# Reading a nanobody interface on a ChrR-like cupin protein

## The target and its site

The target is a ChrR-like cupin domain-containing protein from Pseudomonadota; the sequence used here may be one domain of it. Cupins are built around a small beta-barrel, and many hold a metal ion through histidines.

Target sequence: MTKYVMKNEREFKDDSAVGHAIPRAVLYDGMGFQTSVVRMYKGQDLGMHRHDSWVQVFVLSGRLHCSIEDRECGPGDYYCVEPGDEHREIGLEDNTDILLIKALPNIQYQVEPQPV

The binder is a nanobody, a single antibody domain that meets its target mainly through three loops, CDR1, CDR2 and CDR3. Residues in both proteins are numbered sequentially along the chain shown.

Starting binder sequence: QVQLQESGGGLVQAGGSLRLSCAASGRTDSIQLMGWFRQAPGKEREFVATVDGSSGSTVYADFVKGRFTLSRDNAKNMVYLQMNSLKPEDTAVYYCGADTEYDPFLRIADLLYWGQGTQVTVSS

Structure prediction before any mutation:
Amino acid sequence: MTKYVMKNEREFKDDSAVGHAIPRAVLYDGMGFQTSVVRMYKGQDLGMHRHDSWVQVFVLSGRLHCSIEDRECGPGDYYCVEPGDEHREIGLEDNTDILLIKALPNIQYQVEPQPV
Amino acid sequence: QVQLQESGGGLVQAGGSLRLSCAASGRTDSIQLMGWFRQAPGKEREFVATVDGSSGSTVYADFVKGRFTLSRDNAKNMVYLQMNSLKPEDTAVYYCGADTEYDPFLRIADLLYWGQGTQVTVSS
Repeated sequence: MTKYVMKNEREFKDDSAVGHAIPRAVLYDGMGFQTSVVRMYKGQDLGMHRHDSWVQVFVLSGRLHCSIEDRECGPGDYYCVEPGDEHREIGLEDNTDILLIKALPNIQYQVEPQPV
Repeated sequence: QVQLQESGGGLVQAGGSLRLSCAASGRTDSIQLMGWFRQAPGKEREFVATVDGSSGSTVYADFVKGRFTLSRDNAKNMVYLQMNSLKPEDTAVYYCGADTEYDPFLRIADLLYWGQGTQVTVSS
């Protein structure tokens, strides 16, 4: 089923389980993946962290620093983080929006998928 | 699998103190995030305090900083929440939560392991 979340329909929430104040709008959550827009601010430090699964990041606006290879990323830039790799991001501008695609840790393929 | 069991909740007057305990059992070596979350009636579950299982670093919600202290005893696989200067707005069910990831993008709703919760009620 085709699904739209227009830019003005994004619902940003701060629901991080590790207590960082990170506004995030979920665009899609199903089929074993979450796609969201994460909004960072200038000077925001996500701290050293790691994922059990692959995470893909595409910068939509603004600028961030990623500790992996000590890179700065701006609009149009992409990186992915392999499972277990420790990394840290720091926002370099207000309104730094990233598209985040994360595989859920409990991915199961079913005969009848259960979105939402 | 990991199992979490909370204890230490109860009724207390405003300004009082409680100490919550969470015992972890099972595959506890896989835990990278452990901490406390709370849910008041009609509200979503919210972050209170967590510890990074690798570094031991702790993070506290702004509304509880200076009043609550998270500590752990790795030998017993225990995490504690010392709650001081309690206010009526602290009334909620407190849950111990854990996950195999320490990840700022991990949503509270997606934590892998939860206890059954312990009620904290603060009267005025």

The site on the target combines a loop from Lys13 to Pro23, a second loop around Leu46 and His49 to Ser53, and strand residues including Arg24, Asp29, Gln34, Val38, Leu100 and Lys102. It is therefore mixed: greasy patches at Ala17, Val18, Ile22 and Leu46 sit beside charges of both signs. In the starting model the binder's CDR3 covers most of this surface, while CDR1, CDR2 and a few framework residues touch the Ala17 to Gly19 stretch.

All structures and binding effects described here are computed, not measured. Each step is compared with the best design so far, called the baseline.

## The CDR3 acid and the CDR2 edge

The first step puts leucine in place of Glu101, in the binder's CDR3. Glu101 lies against the target's His51 and Asp52, hydrogen-bonds to the backbone of Asp52 and forms a salt bridge with Lys102, but its negative charge also sits close to that of Asp52. Once leucine is there, the interaction with the target is predicted to be preserved much as in the baseline, which stays as it was. Leu101 rests against the target's Arg50, His51 and Asp52, and the binder's Phe105 gains contact with His51, while Gln32 loses its hydrogen bond to Arg50. A likely reading is that losing the salt bridge is offset by losing the repulsion from Asp52.

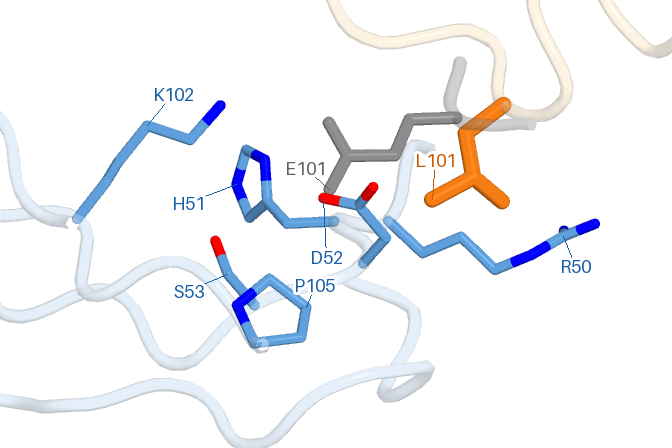
Close-up of leucine in place of Glu101, with the old side chain in gray, the new one in orange and target residues including Arg50, His51, Asp52 and Lys102 in blue. Only one of the repeated predictions is pictured each time, with dashes for its possible hydrogen bonds; the text counts only contacts that most of the models share.

The next step changes CDR2: phenylalanine in place of Thr50, a small residue that only grazes the target's Ala17 and Val18. Judged against the baseline, this change is predicted to confer diminished binding to the target, and it is not kept. Phe50 does gain a firm contact with Val18. Elsewhere, though, the binder's Glu101 no longer touches Asp52, and Pro104 loses both its backbone hydrogen bond to Ser16 and its contact with His20. Perhaps the larger ring gains locally but disturbs how CDR3 settles.

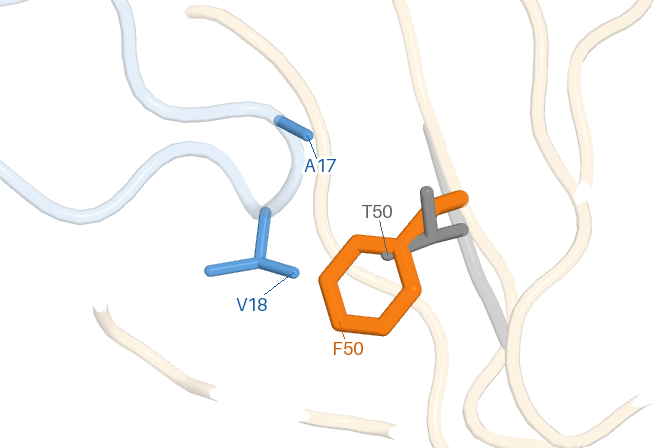
Close-up of phenylalanine in place of Thr50, beside the target's Ala17 and Val18.

## The middle of CDR3

Now consider tyrosine in place of Arg107. The arginine lies against the target's Asp15 and Arg24 and forms a salt bridge with Asp29, yet it holds its positive charge close to that of Arg24. The tyrosine variant's grip on the target is predicted to be tighter than before, so it becomes the new baseline. Tyr107 keeps contact with Asp15 and Arg24, and its side chain hydrogen-bonds to the backbone of Ile22. The binder's Asp110 now forms a salt bridge with Arg24, and Thr50 hydrogen-bonds to the backbone of Ala17. Three hydrogen bonds disappear: Gln32 to Arg50, and those from the backbones of Pro104 and Phe105 to Ser16 and Arg24. The likely gain is the removal of a positive charge from beside Arg24, which outweighs the lost salt bridge.

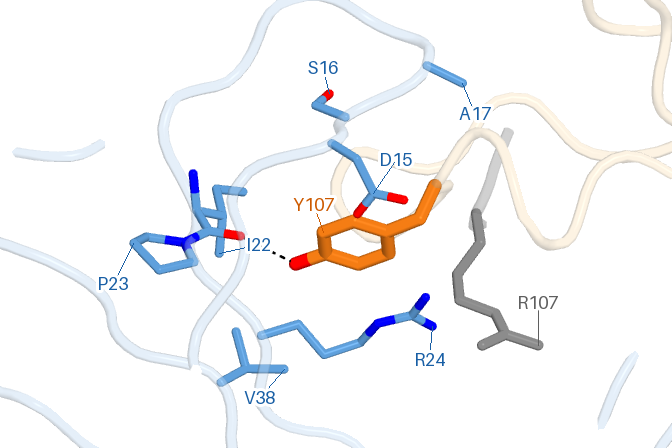
Close-up of tyrosine in place of Arg107, near the target's Asp15, Ile22 and Arg24.

The following step places methionine in place of Pro104, which nestles against the target's His20, Leu46 and His49. Once this change is made, the interaction with the target is predicted to be undermined, and the baseline stands. Met104 still meets His20 and Leu46 but loses His49. That lost contact may be part of the cost.

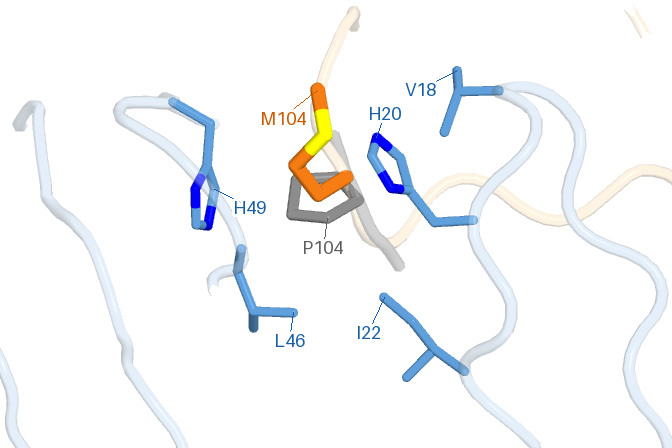
Close-up of methionine in place of Pro104, near the target's His20, Leu46 and His49.

The same position is then given threonine in place of Pro104, with the same three target neighbors at stake. Judged against the baseline, threonine is also predicted to confer diminished binding, and it is dropped. Here all three contacts survive, and the Thr104 side chain even adds a hydrogen bond to the backbone of Leu46. The only recorded loss is between the binder's Phe105 and the target's Leu100. The contacts do not fully explain this result, and they show that losing His49 cannot be the whole story at position 104.

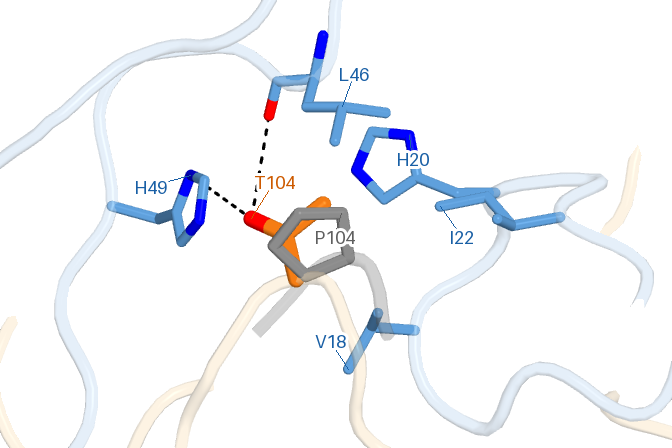
Close-up of threonine in place of Pro104, near the target's His20, Leu46 and His49.

Three changes come together in the next step: leucine in place of Pro104, arginine in place of Tyr107, and asparagine in place of Leu112. In the baseline, Pro104 and Tyr107 make the contacts already described, and Leu112 touches the target's Pro105. The triple variant's grip on the target is predicted to be much looser than before, and the baseline is retained. Leu104 keeps the proline's contacts and adds Ile22. Arg107 regains its salt bridge with Asp29 but again crowds Arg24, and Asn112 touches nothing steadily. Hydrogen bonds from Thr50 to the backbone of Ala17, and from Glu101 to the backbones of Asp52 and Ser53, are gone. The returning like charge beside Arg24 may contribute, but the trio cannot be separated.

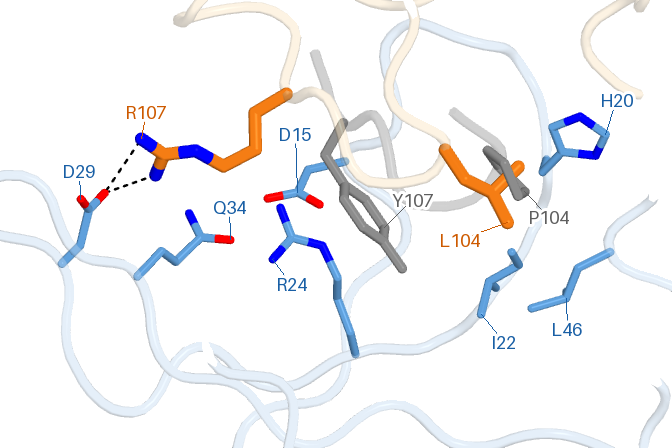
Close-up of arginine in place of Tyr107 and leucine in place of Pro104, near the target's Asp15, Ile22, Arg24, Asp29 and Leu46.

Another trio follows: glutamate in place of Gln32, arginine in place of Tyr107, and valine in place of Ile108. Gln32 has no steady target contact at this point. Ile108 pairs backbone to backbone with the target's Asp15 and lies against Asp15 and Ala17. Once these changes are made, the interaction with the target is predicted to be undermined, and the baseline carries on. Glu32 stays idle, Val108 keeps the backbone pairing but touches only Ala17, and Arg107 sits beside Arg24, this time without a salt bridge to Asp29. Some contacts are gained, including a hydrogen bond from Thr100 to Asp52. Repulsion at Arg24 is again a plausible part of the cost, though not an isolated one.

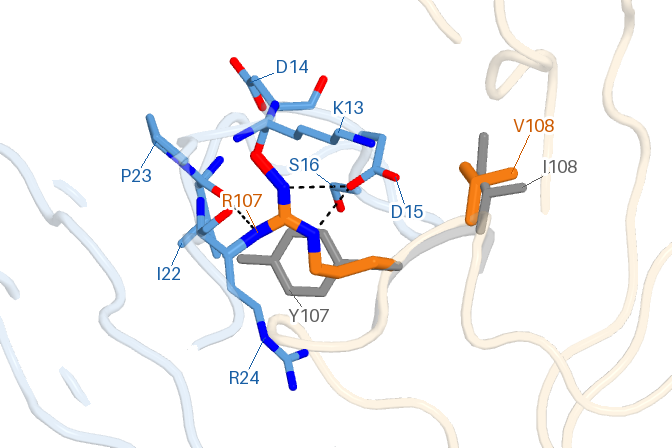
Close-up of arginine in place of Tyr107 and valine in place of Ile108, near the target's Asp15, Ile22 and Arg24.

## CDR2 beside the Ala17 to Gly19 loop

Back in CDR2, isoleucine is tried in place of Val59, which lightly brushes the target's Val18 and Gly19. Judged against the baseline, this change is predicted to confer essentially no change in binding, and the baseline is left alone. Ile59 makes fuller contact with Val18, while the binder's Thr50 loses its hydrogen bond to the backbone of Ala17. The small gain in greasy contact and the lost hydrogen bond may simply cancel.

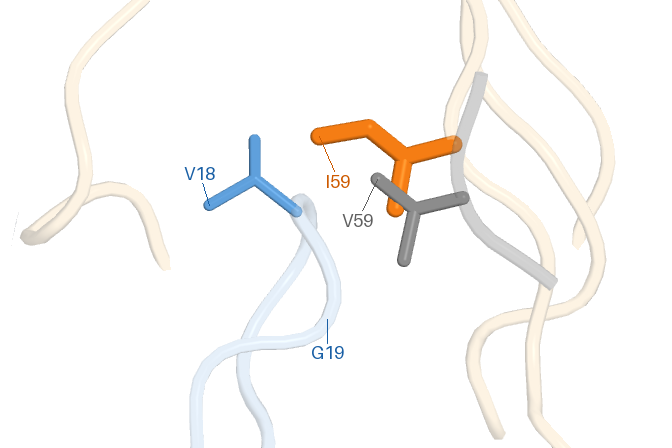
Close-up of isoleucine in place of Val59, beside the target's Val18 and Gly19.

The next step combines methionine in place of Thr50, tryptophan in place of Val59, and lysine in place of Ala109. Thr50 bonds to the backbone of Ala17, Val59 brushes Val18 and Gly19, and Ala109, in CDR3, just reaches Asp15 and Arg24. The combined variant's grip on the target is predicted to be looser than before, so nothing is carried forward. Met50 meets Val18 but gives up the hydrogen bond. Trp59, despite its size, makes only slight contact with Val18, Gly19 and His20. Lys109 forms a salt bridge with Asp29 but brings a positive charge near Arg24, which may offset the benefit.

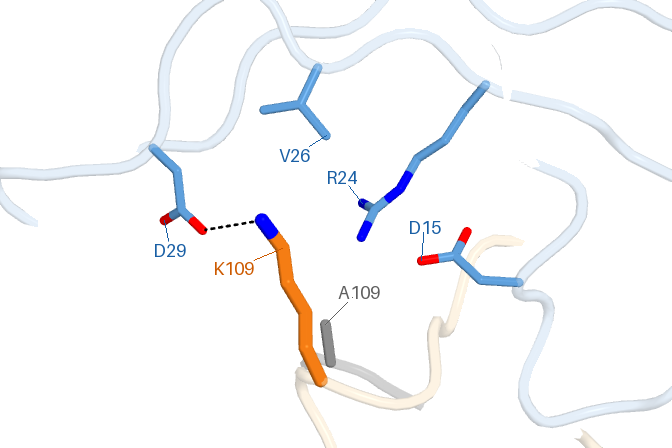
Close-up of lysine in place of Ala109, near the target's Asp15, Arg24 and Asp29.

## The greasy stretch of CDR3 and its neighbors

Three adjacent residues change next: leucine in place of Phe105, tyrosine in place of Leu106, and phenylalanine in place of Tyr107. Phe105 fills a pocket lined by the target's Ile22, Val38, Leu46 and Leu100, and its backbone bonds to Lys102. Leu106 pairs backbone to backbone with Ala17, and Tyr107 has its hydrogen bond to the backbone of Ile22. Once all three are made, the interaction with the target is predicted to be severely undermined, and the baseline remains. Leu105 reaches only Ile22 and Leu46, Tyr106 keeps the backbone pairing, and Phe107 touches Asp15, Ser16 and Arg24. Phenylalanine has no hydroxyl group, so the bond to Ile22 is lost, which is one likely cost among several.

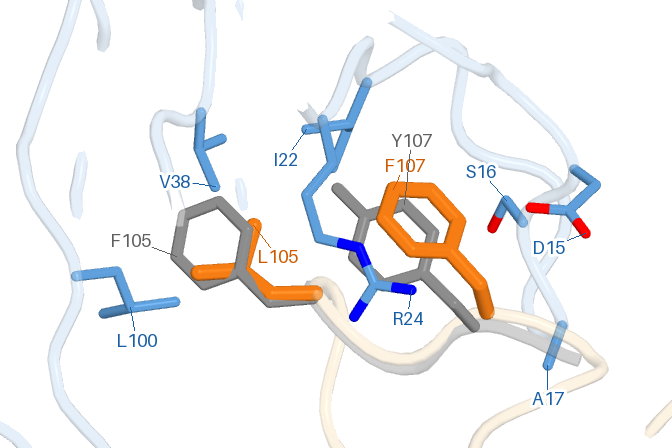
Close-up of phenylalanine in place of Tyr107 and leucine in place of Phe105, near the target's Asp15, Ile22, Arg24, Val38 and Leu100.

The leucine in place of Phe105 returns in new company: isoleucine in place of Tyr102 and asparagine in place of Asp103. Tyr102 lies against the target's Val18, and Asp103 touches and hydrogen-bonds to His51 and forms a salt bridge with Lys102. Judged against the baseline, this trio is predicted to confer improved binding to the target, and it becomes the new baseline. Ile102 merely skims Val18 and Arg50, Asn103 rests against His49 and His51, and Leu105 touches Ile22 while keeping its backbone bond to Lys102. On paper the contacts shrink, so they do not explain the gain, and no single change can be credited.

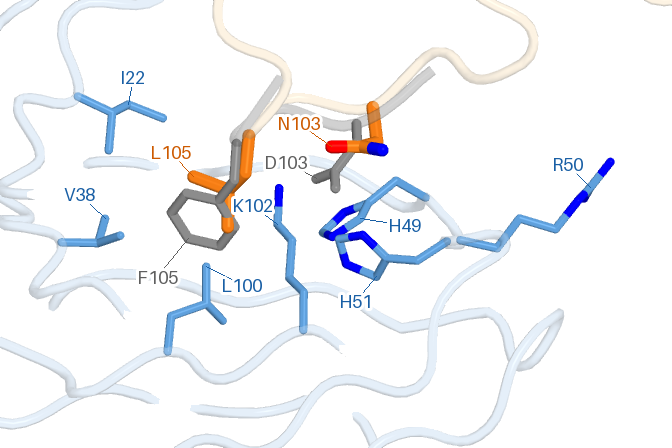
Close-up of leucine in place of Phe105 and asparagine in place of Asp103, near the target's Ile22, His49, His51 and Lys102.

On this new background, a step brings methionine in place of Pro104, tyrosine in place of Leu105, and lysine in place of Tyr107. The residues replaced meet His20, Leu46 and His49; Ile22 and Lys102; and Asp15, Ile22 and Arg24, respectively. This variant's grip on the target is predicted to be far looser than before, and the baseline holds. The model does not settle on a trustworthy arrangement, so new contacts cannot be read. Lysine would restore a positive charge at 107, a plausible but unproven contributor.

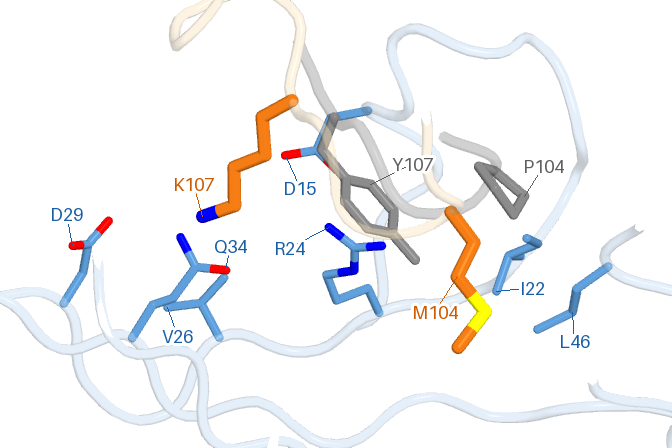
Close-up of lysine in place of Tyr107 and methionine in place of Pro104, near the target's Asp15, Ile22, Arg24, Asp29 and Leu46.

Next come arginine in place of Tyr107, valine in place of Ile108, and serine in place of Ala109, all along the edge facing the target's Asp15, Ala17 and Arg24. Once they are in, the interaction with the target is predicted to be badly undermined, and the baseline is unchanged. Arg107 again sits beside Arg24 with no salt bridge to Asp29, Val108 no longer touches Asp15, and Ser109 barely meets it. Asn103 loses both histidines and Leu111 loses Ala17, although Glu101 regains a salt bridge with Lys102. Like charges at Arg24 remain a consistent suspect, not a proven one.

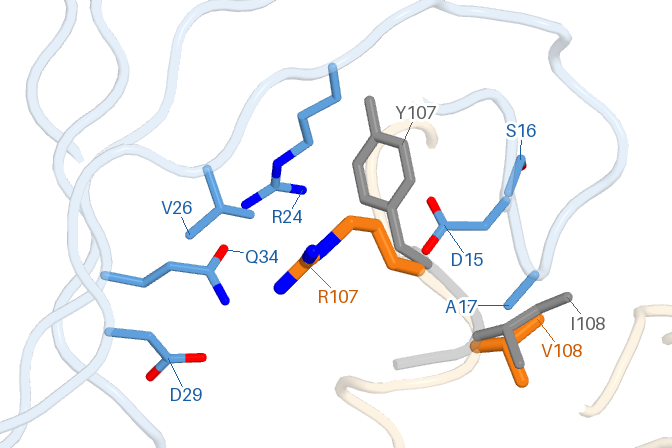
Close-up of arginine in place of Tyr107 and valine in place of Ile108, near the target's Asp15, Ala17, Arg24 and Asp29.

Three tyrosines then arrive at once, in place of Val59, Glu101 and Ala109. Val59 and Ala109 have only light contacts, while Glu101 hydrogen-bonds to the backbone of Asp52. Judged against the baseline, the trio is predicted to confer greatly diminished binding, and it is set aside. Tyr59 meets Val18 and His20, and Tyr109 finds no steady partner. Tyr101 turns to another part of the target, bonding to His49 and Gln108 and touching Tyr109 and Gln110 there. Asn103 loses its histidine contacts and Pro104 loses Leu46. So much added bulk may displace CDR3 from its earlier seat.

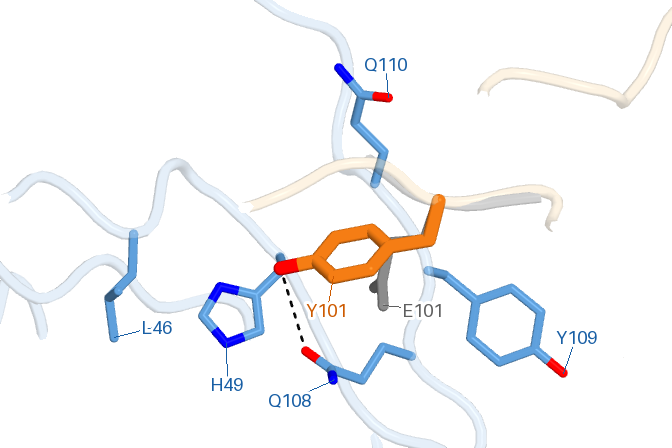
Close-up of tyrosine in place of Glu101, with the old binder laid onto the new pose, near the target's His49, Gln108, Tyr109 and Gln110.

## CDR1 and the ends of CDR3

In CDR1, phenylalanine is placed in place of Leu33, which lightly touches the target's Ala17 and Val18. The phenylalanine variant's grip on the target is predicted to be looser than before, and Leu33 stays. Phe33 actually makes fuller contact with both residues, and Thr100 gains a hydrogen bond to Asp52. The contacts do not explain the loss; the larger ring may be a tight fit.

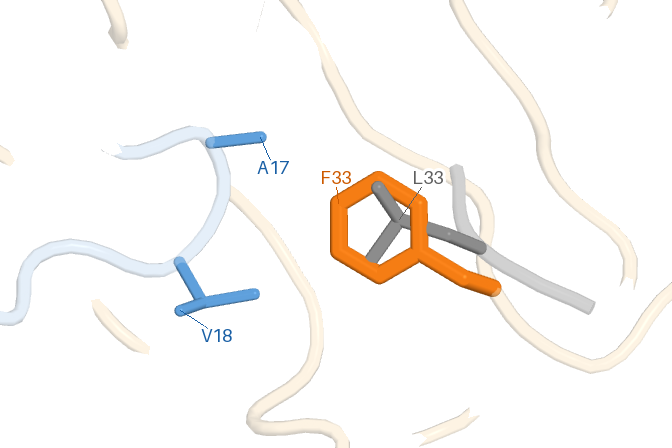
Close-up of phenylalanine in place of Leu33, beside the target's Ala17 and Val18.

The next trio is serine in place of Val59, glutamate in place of Asn103, and asparagine in place of Ile108. The old residues brush Val18 and Gly19, rest on His49 and His51, and anchor to Asp15 and Ala17. Once these changes are made, the interaction with the target is predicted to be severely undermined, and the baseline persists. No reliable arrangement emerges, so the contacts are silent. Swapping two greasy side chains for polar ones is a reasonable suspect.

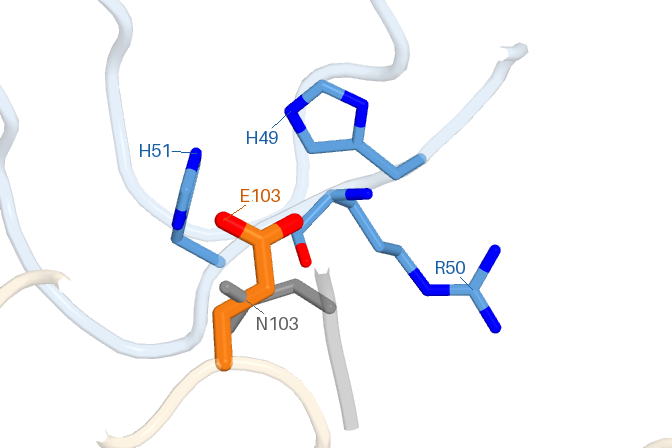
Close-up of glutamate in place of Asn103, with the variant laid onto the earlier design's pose, near the target's His49, Arg50 and His51.

Methionine in place of Pro104 now appears with tyrosine in place of Asp110 and isoleucine in place of Leu111. Asp110 forms a salt bridge with the target's Arg24 and hydrogen-bonds to Gln34, though it sits near the like-charged Asp29; Leu111 rests on Ala17. Judged against the baseline, this set is predicted to confer greatly diminished binding, and it is not adopted. The whole pose shifts. Met104 touches Ile22 and Leu46, Ile111 keeps Ala17, and Tyr110 bonds to Arg24 and lies against Gln34 and Lys102. Uncharged tyrosine cannot replace the salt bridge, which may matter here.

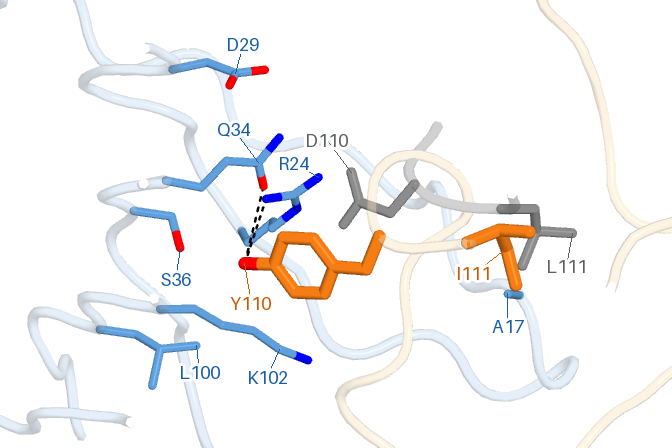
Close-up of tyrosine in place of Asp110 and isoleucine in place of Leu111, near the target's Ala17, Arg24, Asp29, Gln34 and Lys102.

A single change follows: alanine in place of Ile108, whose side chain lies against Asp15 and Ala17. The alanine variant's grip on the target is predicted to be looser than before, and Ile108 is kept. The backbone pairing with Asp15 survives, but the side-chain contacts vanish, and Pro104 loses His20. New contacts from Ile102, Leu106 and Ala109 do not make up for this. The smaller side chain probably covers too little greasy surface.

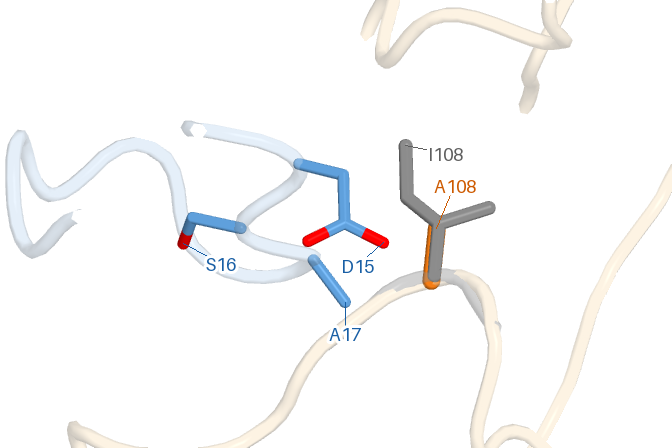
Close-up of alanine in place of Ile108, near the target's Asp15, Ser16 and Ala17.

## The best design

The overall best is the baseline that survives to this point. It carries Ile102, Asn103, Leu105 and Tyr107 in CDR3 and is otherwise the starting binder. It is predicted to bind far better than the start, with moderate confidence in its modelled interface.

Best binder sequence: QVQLQESGGGLVQAGGSLRLSCAASGRTDSIQLMGWFRQAPGKEREFVATVDGSSGSTVYADFVKGRFTLSRDNAKNMVYLQMNSLKPEDTAVYYCGADTEINPLLYIADLLYWGQGTQVTVSS

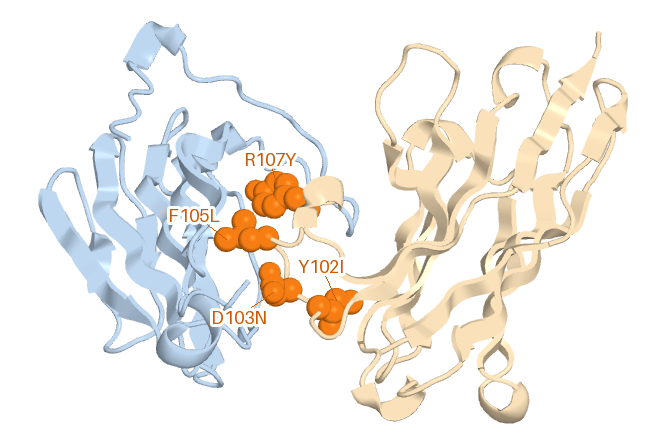
The whole final complex, with the target in pale blue, the binder in pale orange and the side chains that differ from the start as orange spheres.

## What this target wants from a binder

CDR3 carries the interface. At 107, facing Asp15, Ile22 and Arg24, the predictions favor an uncharged aromatic that can hydrogen-bond: tyrosine beats arginine when tested alone. Every later set that returns a positive charge there does worse, though always with other changes present. Phenylalanine's failure there is likewise shared.

At 104, beside His20, Leu46 and His49, they favor proline; methionine and threonine each lose on their own. At 108, they favor a greasy side chain large enough to cover Ala17, since alanine alone is worse. An acid at 110 suits Arg24, but its replacement was tested only in company. Isoleucine, asparagine and leucine at 102, 103 and 105 are favored as a group, with no way to rank them.

Around Ala17 and Val18, modest side chains look best. Phenylalanine at 50 or 33 makes more contact yet is predicted to bind less well, while 59 accepts isoleucine without gain. Position 101 tolerated leucine in the starting design, so its acid may not be essential.

What to avoid, on these predictions, is positive charge beside Arg24, extra bulk at the CDR1 and CDR2 edge, and the assumption that more contacts mean a better binder.